# Minibinder mutants against UPF0225 protein AMETH_4412

Target, UPF0225 protein AMETH_4412: MRCPCGSGETYENCCAPLHRGESAAPTAERLMRARFSAFAVGDVGYLLASWHPDTRPATIRLDPDQRWTRLEVLATTGGSPFHTDGTVEFRAHYRTPDGPGSLHEDSEFTRVDGRWVYTRPRRVARRA

Starting binder, the first template: MSLEEKVKVAVAYVKENLKEELKLYPDYGDEQLEADIYSLYFEDPNMTLKQIAKVMKRKIKFQ

In silico complex, binder last:
């Protein structure tokens, strides 16, 4: 039972403690990996708990016909234990009955009360 | 049709077809839609509007 985040560890020894609230992600990248694992195992509670309260949706509906298969972290800015904000650019791979696919994302993260949270998609103007 | 025109058409199509998803994620604005659709056409210039809407539905929900 390998962790979906791609660490090579088991889920129980990798993201499960974060999902249970027993530890917190020390970096934005670690949080992104934990959130990817939460999508893969269907842990909506962790997704909401790790979302900035000002941008959090009222509900999250996961697609039952889709399986998240691999996370590929492409780049980061900030997001270290010594930063208060950061970004993670990644490619998330999935499989559906129609075959494999992927999404290219760039996400903003910030600290709220000392904890990293997902905030919003990175603004378009930064790529221009 | 130019790339810019194709993107404008695709943004309109996505907004019409993914109203529920966009209401659930109000911080996912028009600027983000346009940028994401540009990126999709960059990766595959031949995507149909239906293919774009399918991918955008996943992107909007995967935050």
């Amino acid at each position: 039972m390998r962790c979906p985040c791609g660490s090579g560890e088991t889920y129980e020894n990798c993201c499960a403690p974060l999902h249970r609230g027993e530890s917190a992600a020390p970096t934005a990248e670690r949080l992104m990996r934990a959130r990817f694992s939460a999508f893969a195992v269907g842990d909506v509670g962790y997704l909401l708990a790790s979302w900035h309260p000002d941008t959090r949706p009222a509900t999250i509906r996961l697609d039952p016909d889709q399986r998240w298969t691999r996370l590929e972290v492409l780049a980061t800015t900030g997001g270290s234990p010594f930063h208060t904000d950061g970004t993670v650019e990644f490619r998330a791979h999935y499989r559906t009955p129609d075959g494999p696919g992927s999404l290219h994302e760039d996400s903003e993260f910030t600290r709220v009360d000392g904890r990293w949270v997902y905030t919003r998609p990175r603004r378009v103007a930064r790529r221009a | 049709m130019s790339l810019e025109e194709k993107v404008k058409v695709a943004v309109a199509y996505v907004k019409e077809n993914l109203k529920e998803e966009l209401k659930l994620y109000p911080d996912y604005g028009d600027e983000q839609l346009e940028a994401d659709i540009y990126s999709l056409y960059f990766e595959d210039p031949n995507m149909t509007l239906k293919q774009i809407a399918k991918v955008m539905k996943r992107k909007i929900k995967f935050q």

All structures and outcomes below are computed predictions, plausible but untested by experiment.

## 1. L24Q

L24Q is predicted to leave the binder about equally potent at binding the target. In binder helix 1, L24 only grazes target P57, T59 and R61. Glutamine hydrogen-bonds to T59, and binder D27 gains a salt bridge to target R120. These polar contacts may only repay the cost of displacing water. The template keeps L24.

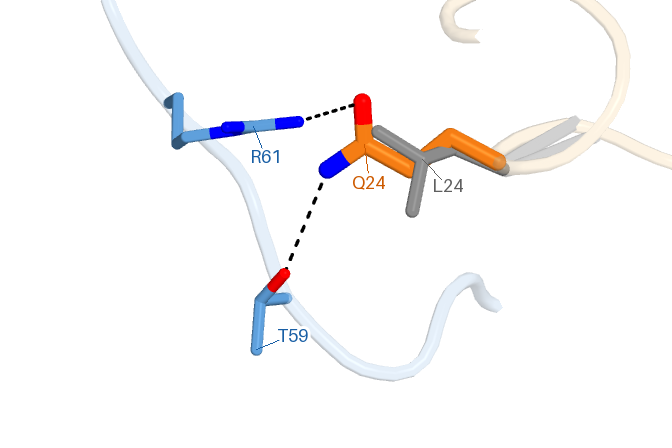
L24Q beside target T59 and R61, with the old side chain gray, the new one orange and target residues blue. Here and below, any dashes link polar atoms that lie close in one sampled model; some don't hold up in repeat predictions, and the text doesn't count them.

## 2. Y25D

Y25D, compared with the template, is predicted to reduce affinity. The binder's loop tyrosine rests against target W51 and P57, whereas the aspartate mutant cannot be reliably placed on the target. A short, charged side chain probably cannot replace an aromatic face against these rings. Y25 stays.

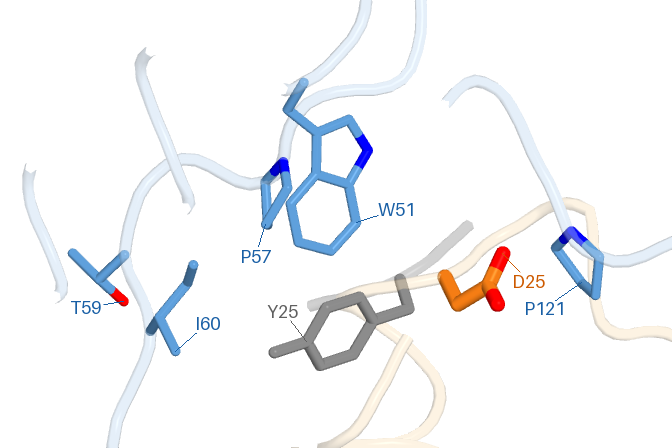
Y25D with target W51, P57, T59, I60 and P121.

## 3. F62S

The binder with F62S should bind far less avidly than the template. From the binder's C-terminal loop, F62 nestles among target F36, F39, W68, F90, A92 and L103. With serine, no dependable binding mode emerges, presumably because a small polar group leaves this hydrophobic pocket unfilled. F62 is retained.

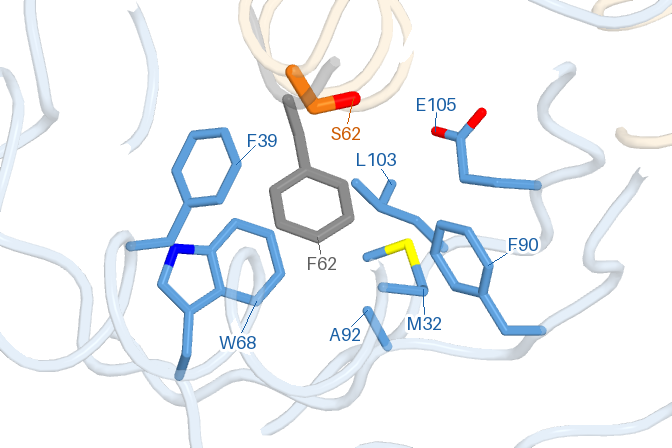
F62S overlaid on the template's pose, among target F39, W68, F90, A92 and L103.

## 4. Q32I

In terms of predicted binding, Q32I is a large improvement over the template. In binder helix 2, glutamine lies against target P121. Isoleucine keeps that contact and extends to target R122 and R123, while binder F42 comes to rest on target R127. A branched hydrocarbon plausibly suits the proline ring and the nonpolar stems of the arginines. This mutant becomes the template.

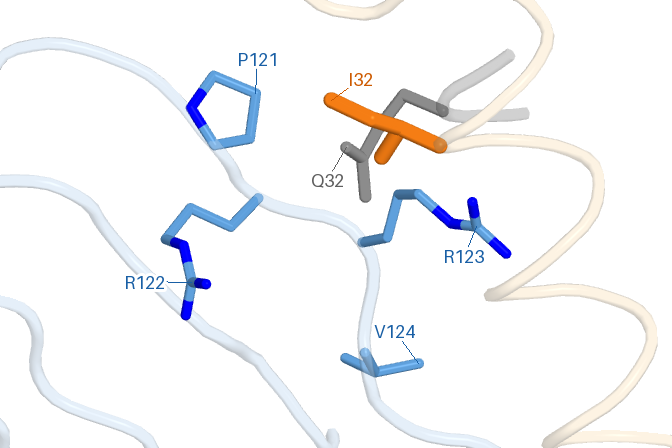
Q32I alongside target P121, R122, R123 and V124.

## 5. L24K

L24K is expected to impair binding severely. Binder L24 now leans on target P57, but the lysine mutant has no well-defined position on the target. Since glutamine is tolerated in the starting design, losing leucine seems an insufficient explanation. Positive charge near target R61 may be the problem. The mutation is dropped.

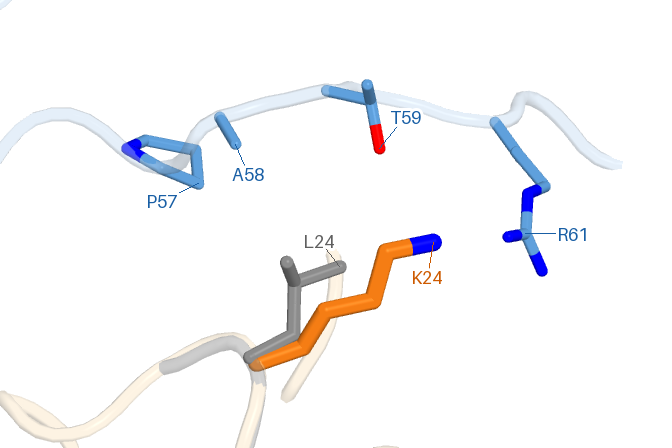
L24K overlaid on the template's pose, near target P57, A58, T59 and R61.

## 6. Q63Y

Modelled binding after Q63Y is far worse than that of the template. Q63, the binder's last residue, fits against target W51, Y118 and P121, hydrogen-bonds to Y118 and makes a backbone hydrogen bond to target R35. Tyrosine yields no convincing complex, perhaps because its ring is too bulky for this niche. Q63 stays.

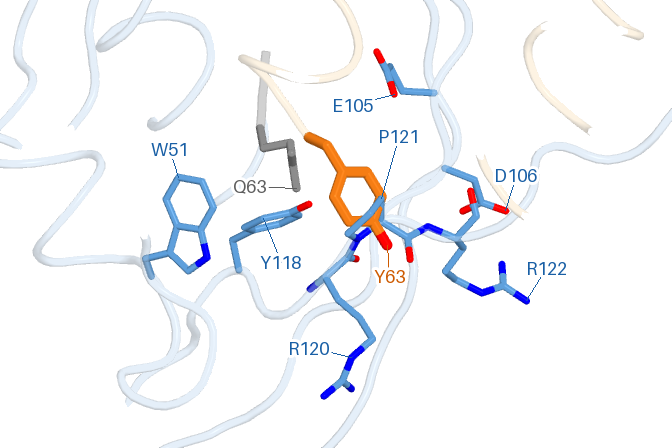
Q63Y overlaid on the template's pose, with target W51, Y118, R120 and P121.

## 7. Q63I

Q63I is predicted to render the binder much less potent at binding the target. Isoleucine cannot reproduce glutamine's side-chain hydrogen bond to target Y118, and the mutant's placement is again uncertain. Together with Q63Y, this suggests that the site prefers a slim polar side chain to added hydrophobic surface. The template is unchanged.

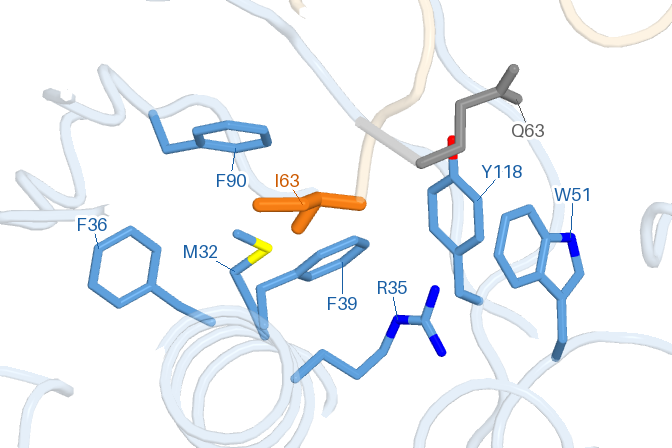
Q63I among target R35, F36, F39, W51 and Y118.

## 8. F62I

Relative to the template, F62I is predicted to reduce affinity sharply. Binder F62 occupies its aromatic-lined pocket, here also touching target M32 and E105, while isoleucine gives no trustworthy bound arrangement. With both serine and isoleucine faring badly, hydrophobicity alone appears insufficient, and the ring's reach and flat shape probably matter. F62 remains.

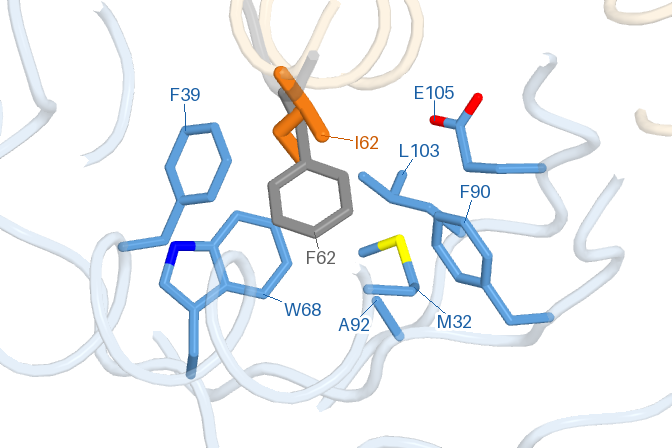
F62I overlaid on the template's pose, among target M32, F39, W68, F90 and L103.

## 9. I32M and F42D

The binder with I32M and F42D should bind less avidly than the template. Both sit in binder helix 2. Methionine retains isoleucine's contacts with target P121, R122 and R123. Aspartate gives up phenylalanine's packing against target R127 and A128 without finding a stable partner. Binder K61 also gains a hydrogen bond to the backbone of target R61. This mutant alone cannot assign the loss to either mutation, and the pair is set aside.

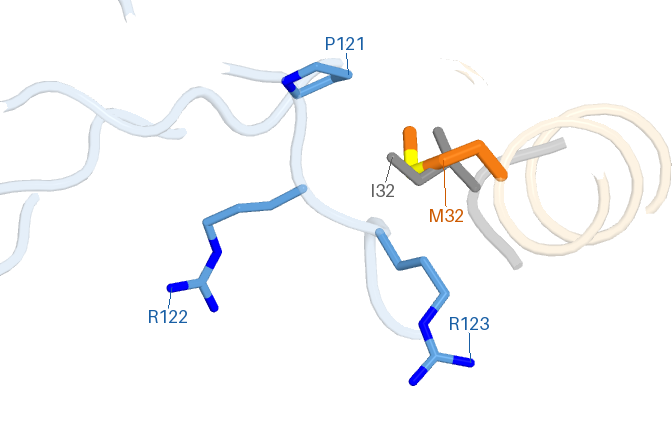
I32M against target P121, R122 and R123.

## 10. E34Y and E43D

For predicted binding, E34Y with E43D is a large step backward from the template. In binder helix 2, E34 only brushes target R126, while E43 forms a salt bridge with target R91. The double mutant has no reliable bound structure. Aspartate may fall short of R91, or tyrosine may fit poorly, but the effects cannot be separated. Both glutamates stay.

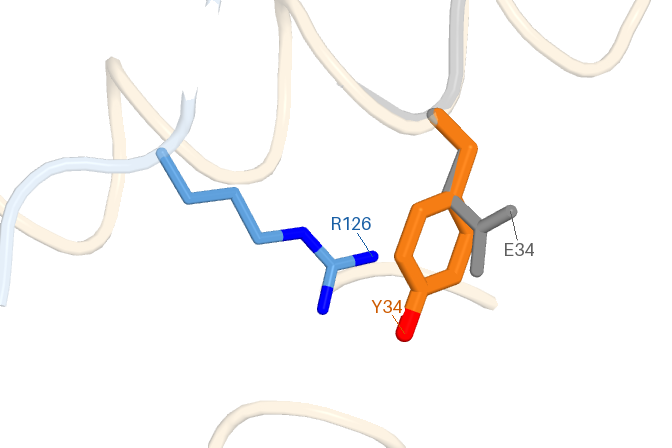
E34Y overlaid on the template's pose, near target R126.

## 11. F42D

F42D alone is expected to improve binding. Binder position 42 trades packing against target R127 and A128 for a salt bridge with target R126, and an acid plausibly suits this arginine-rich tail. That points to I32M as the likely liability in mutant 9, where the bridge is absent, although methionine's own contacts do not show why. F42D joins Q32I in the template.

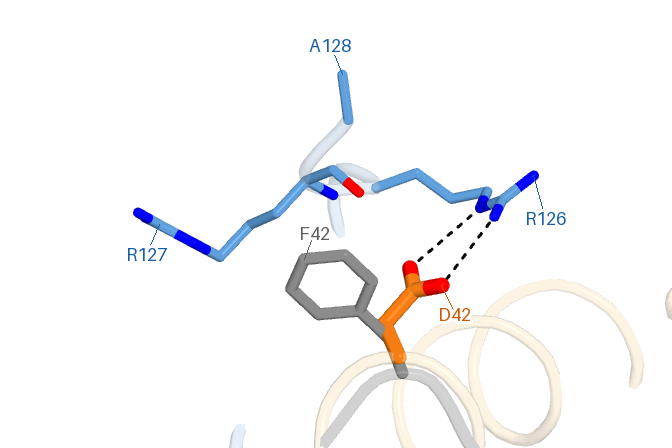
F42D beside target R126, R127 and A128.

## 12. Y38E and Q63N

Computed binding after Y38E and Q63N is worse than that of the template. In binder helix 2, E38 lies against target R126 as tyrosine does, without forming a salt bridge. Binder N63 keeps the hydrogen bonds to target R35 and Y118 and the packing against W51 and Y118, but no longer reaches target P121. Binder D27 gains contact with target R120. Either smaller side chain might pack less fully, so the cause is unresolved. Neither is kept.

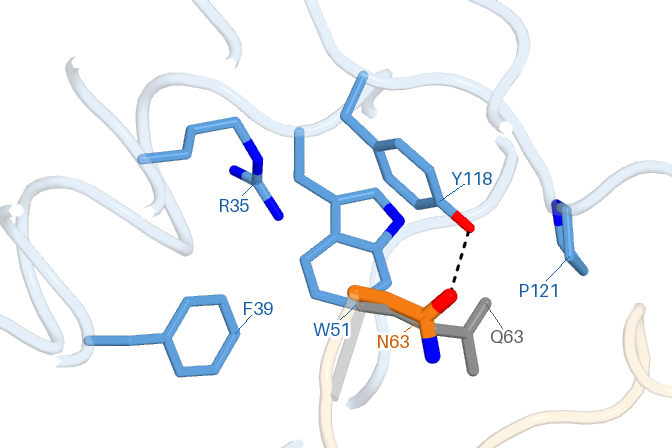
Q63N with target R35, F39, W51, Y118 and P121.

## 13. S39D and K61Y

S39D with K61Y is predicted to make the binder more potent at binding the target. In binder helix 2, S39 scarcely reaches target H104 and V124, whereas aspartate sits against both and hydrogen-bonds to H104. In helix 3, binder position 61 only skims target F39 and R61 before and after, and binder F62 loses contact with target E105. The aspartate offers the more visible explanation, but neither mutation is tested alone. Both enter the template.

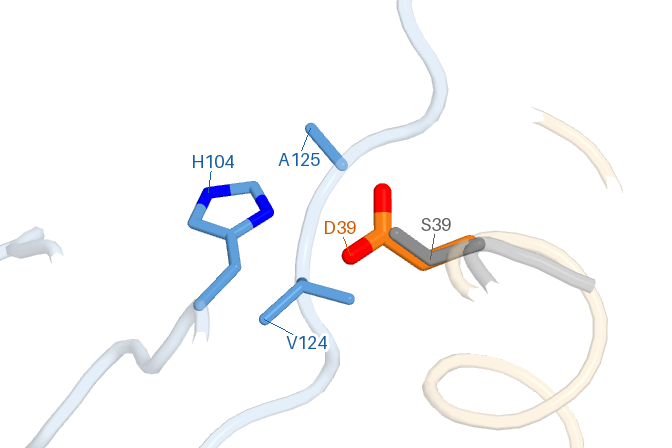
S39D beside target H104, V124 and A125.

## 14. E31D

E31D, compared with the template, is predicted to lower affinity greatly. In binder helix 2, aspartate keeps glutamate's packing against target R123 and even adds a salt bridge to it. Binder E43 gains a hydrogen bond to target H104, and binder Q63 touches target P121.

However, binder D27 loses its bridge to target R120, and binder I32 and D39 lose packing against target R122 and V124, respectively. Binder D36 also approaches the like-charged target E105. The shorter side chain may pull the helix into a poorer overall fit. E31 stays.

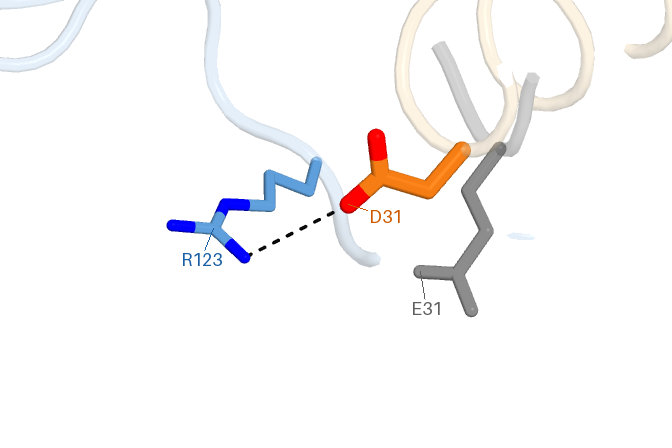
E31D next to target R123.

## 15. D27N

The binder with D27N should bind about as avidly as the template. This binder loop position stays against target T55, exchanging a salt bridge with target R120 for a hydrogen bond to the T55 backbone. Binder R58 gains a bridge to target D63. The gains and the loss seem to cancel, and the template keeps D27.

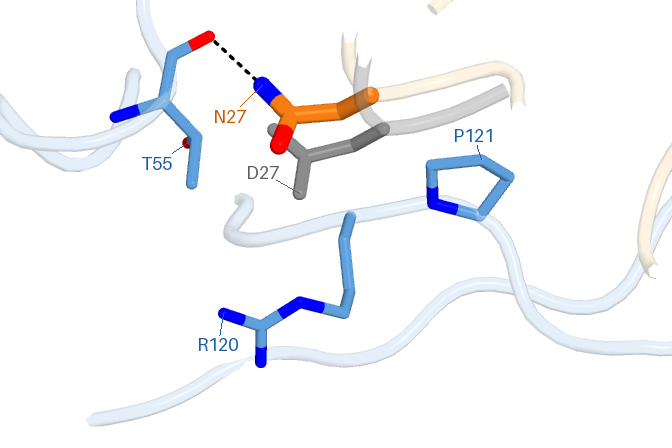
D27N with target T55, R120 and P121.

## 16. R58K

In modelled binding, R58K is neither a clear gain nor a clear loss relative to the template. From binder helix 3, arginine lies against target Q66, Y94 and L103, hydrogen-bonding to Q66 and Y94. Lysine keeps the Q66 bond and the packing against Y94 and L103. Its new salt bridge to target D63 may offset the lost Y94 bond and Q66 packing. R58 is retained.

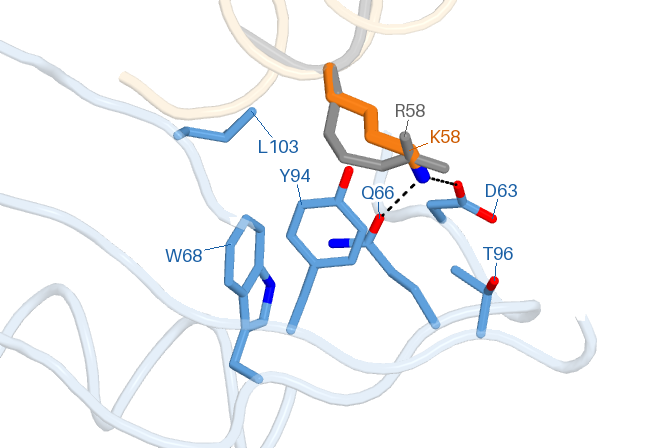
R58K among target D63, Q66, Y94 and L103.

## The best design and what the target wants

The top-ranked design carries Q32I, S39D, F42D and K61Y. Its interface is confidently modelled, and it is predicted to bind far better than the starting binder.

Final sequence: MSLEEKVKVAVAYVKENLKEELKLYPDYGDEILEADIYDLYDEDPNMTLKQIAKVMKRKIYFQ

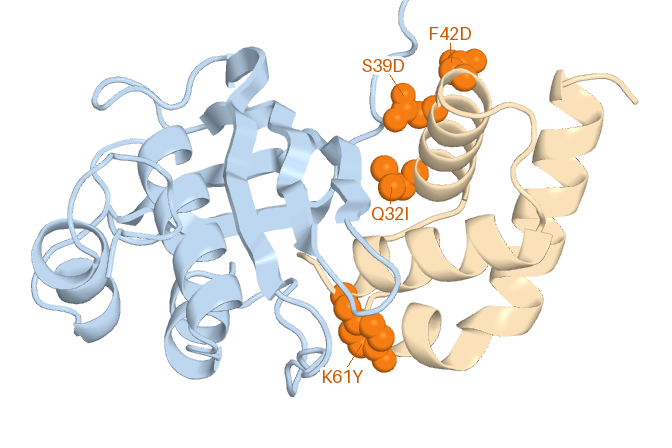
The final complex, with the target pale blue, the binder pale orange and side chains that differ from the start as orange spheres.

The predictions favor a binder anchored by phenylalanine at 62 in the target's hydrophobic pocket, glutamine at 63 bonding to target Y118, and tyrosine at 25 against target W51 and P57. At binder position 32, isoleucine suits target P121, R122 and R123 better than glutamine and probably better than methionine.

Around these anchors, the predictions favor an acidic helix 2: aspartate at 42 for target R126 and the longer glutamate at 31 against target R123. Binder D39 at target H104, E43 at target R91, and the binder tyrosines at 38 and 61 are supported only by double mutants. There is more freedom at binder positions 24 (leucine or glutamine), 27 (aspartate or asparagine) and 58 (arginine or lysine).

The predictions disfavor removing the binder's rings at 25 or 62, placing bulky or hydrophobic residues at 63, putting lysine at 24 and shortening E31. An added salt bridge or hydrogen bond appears worthwhile only when the rest of the interface keeps its fit.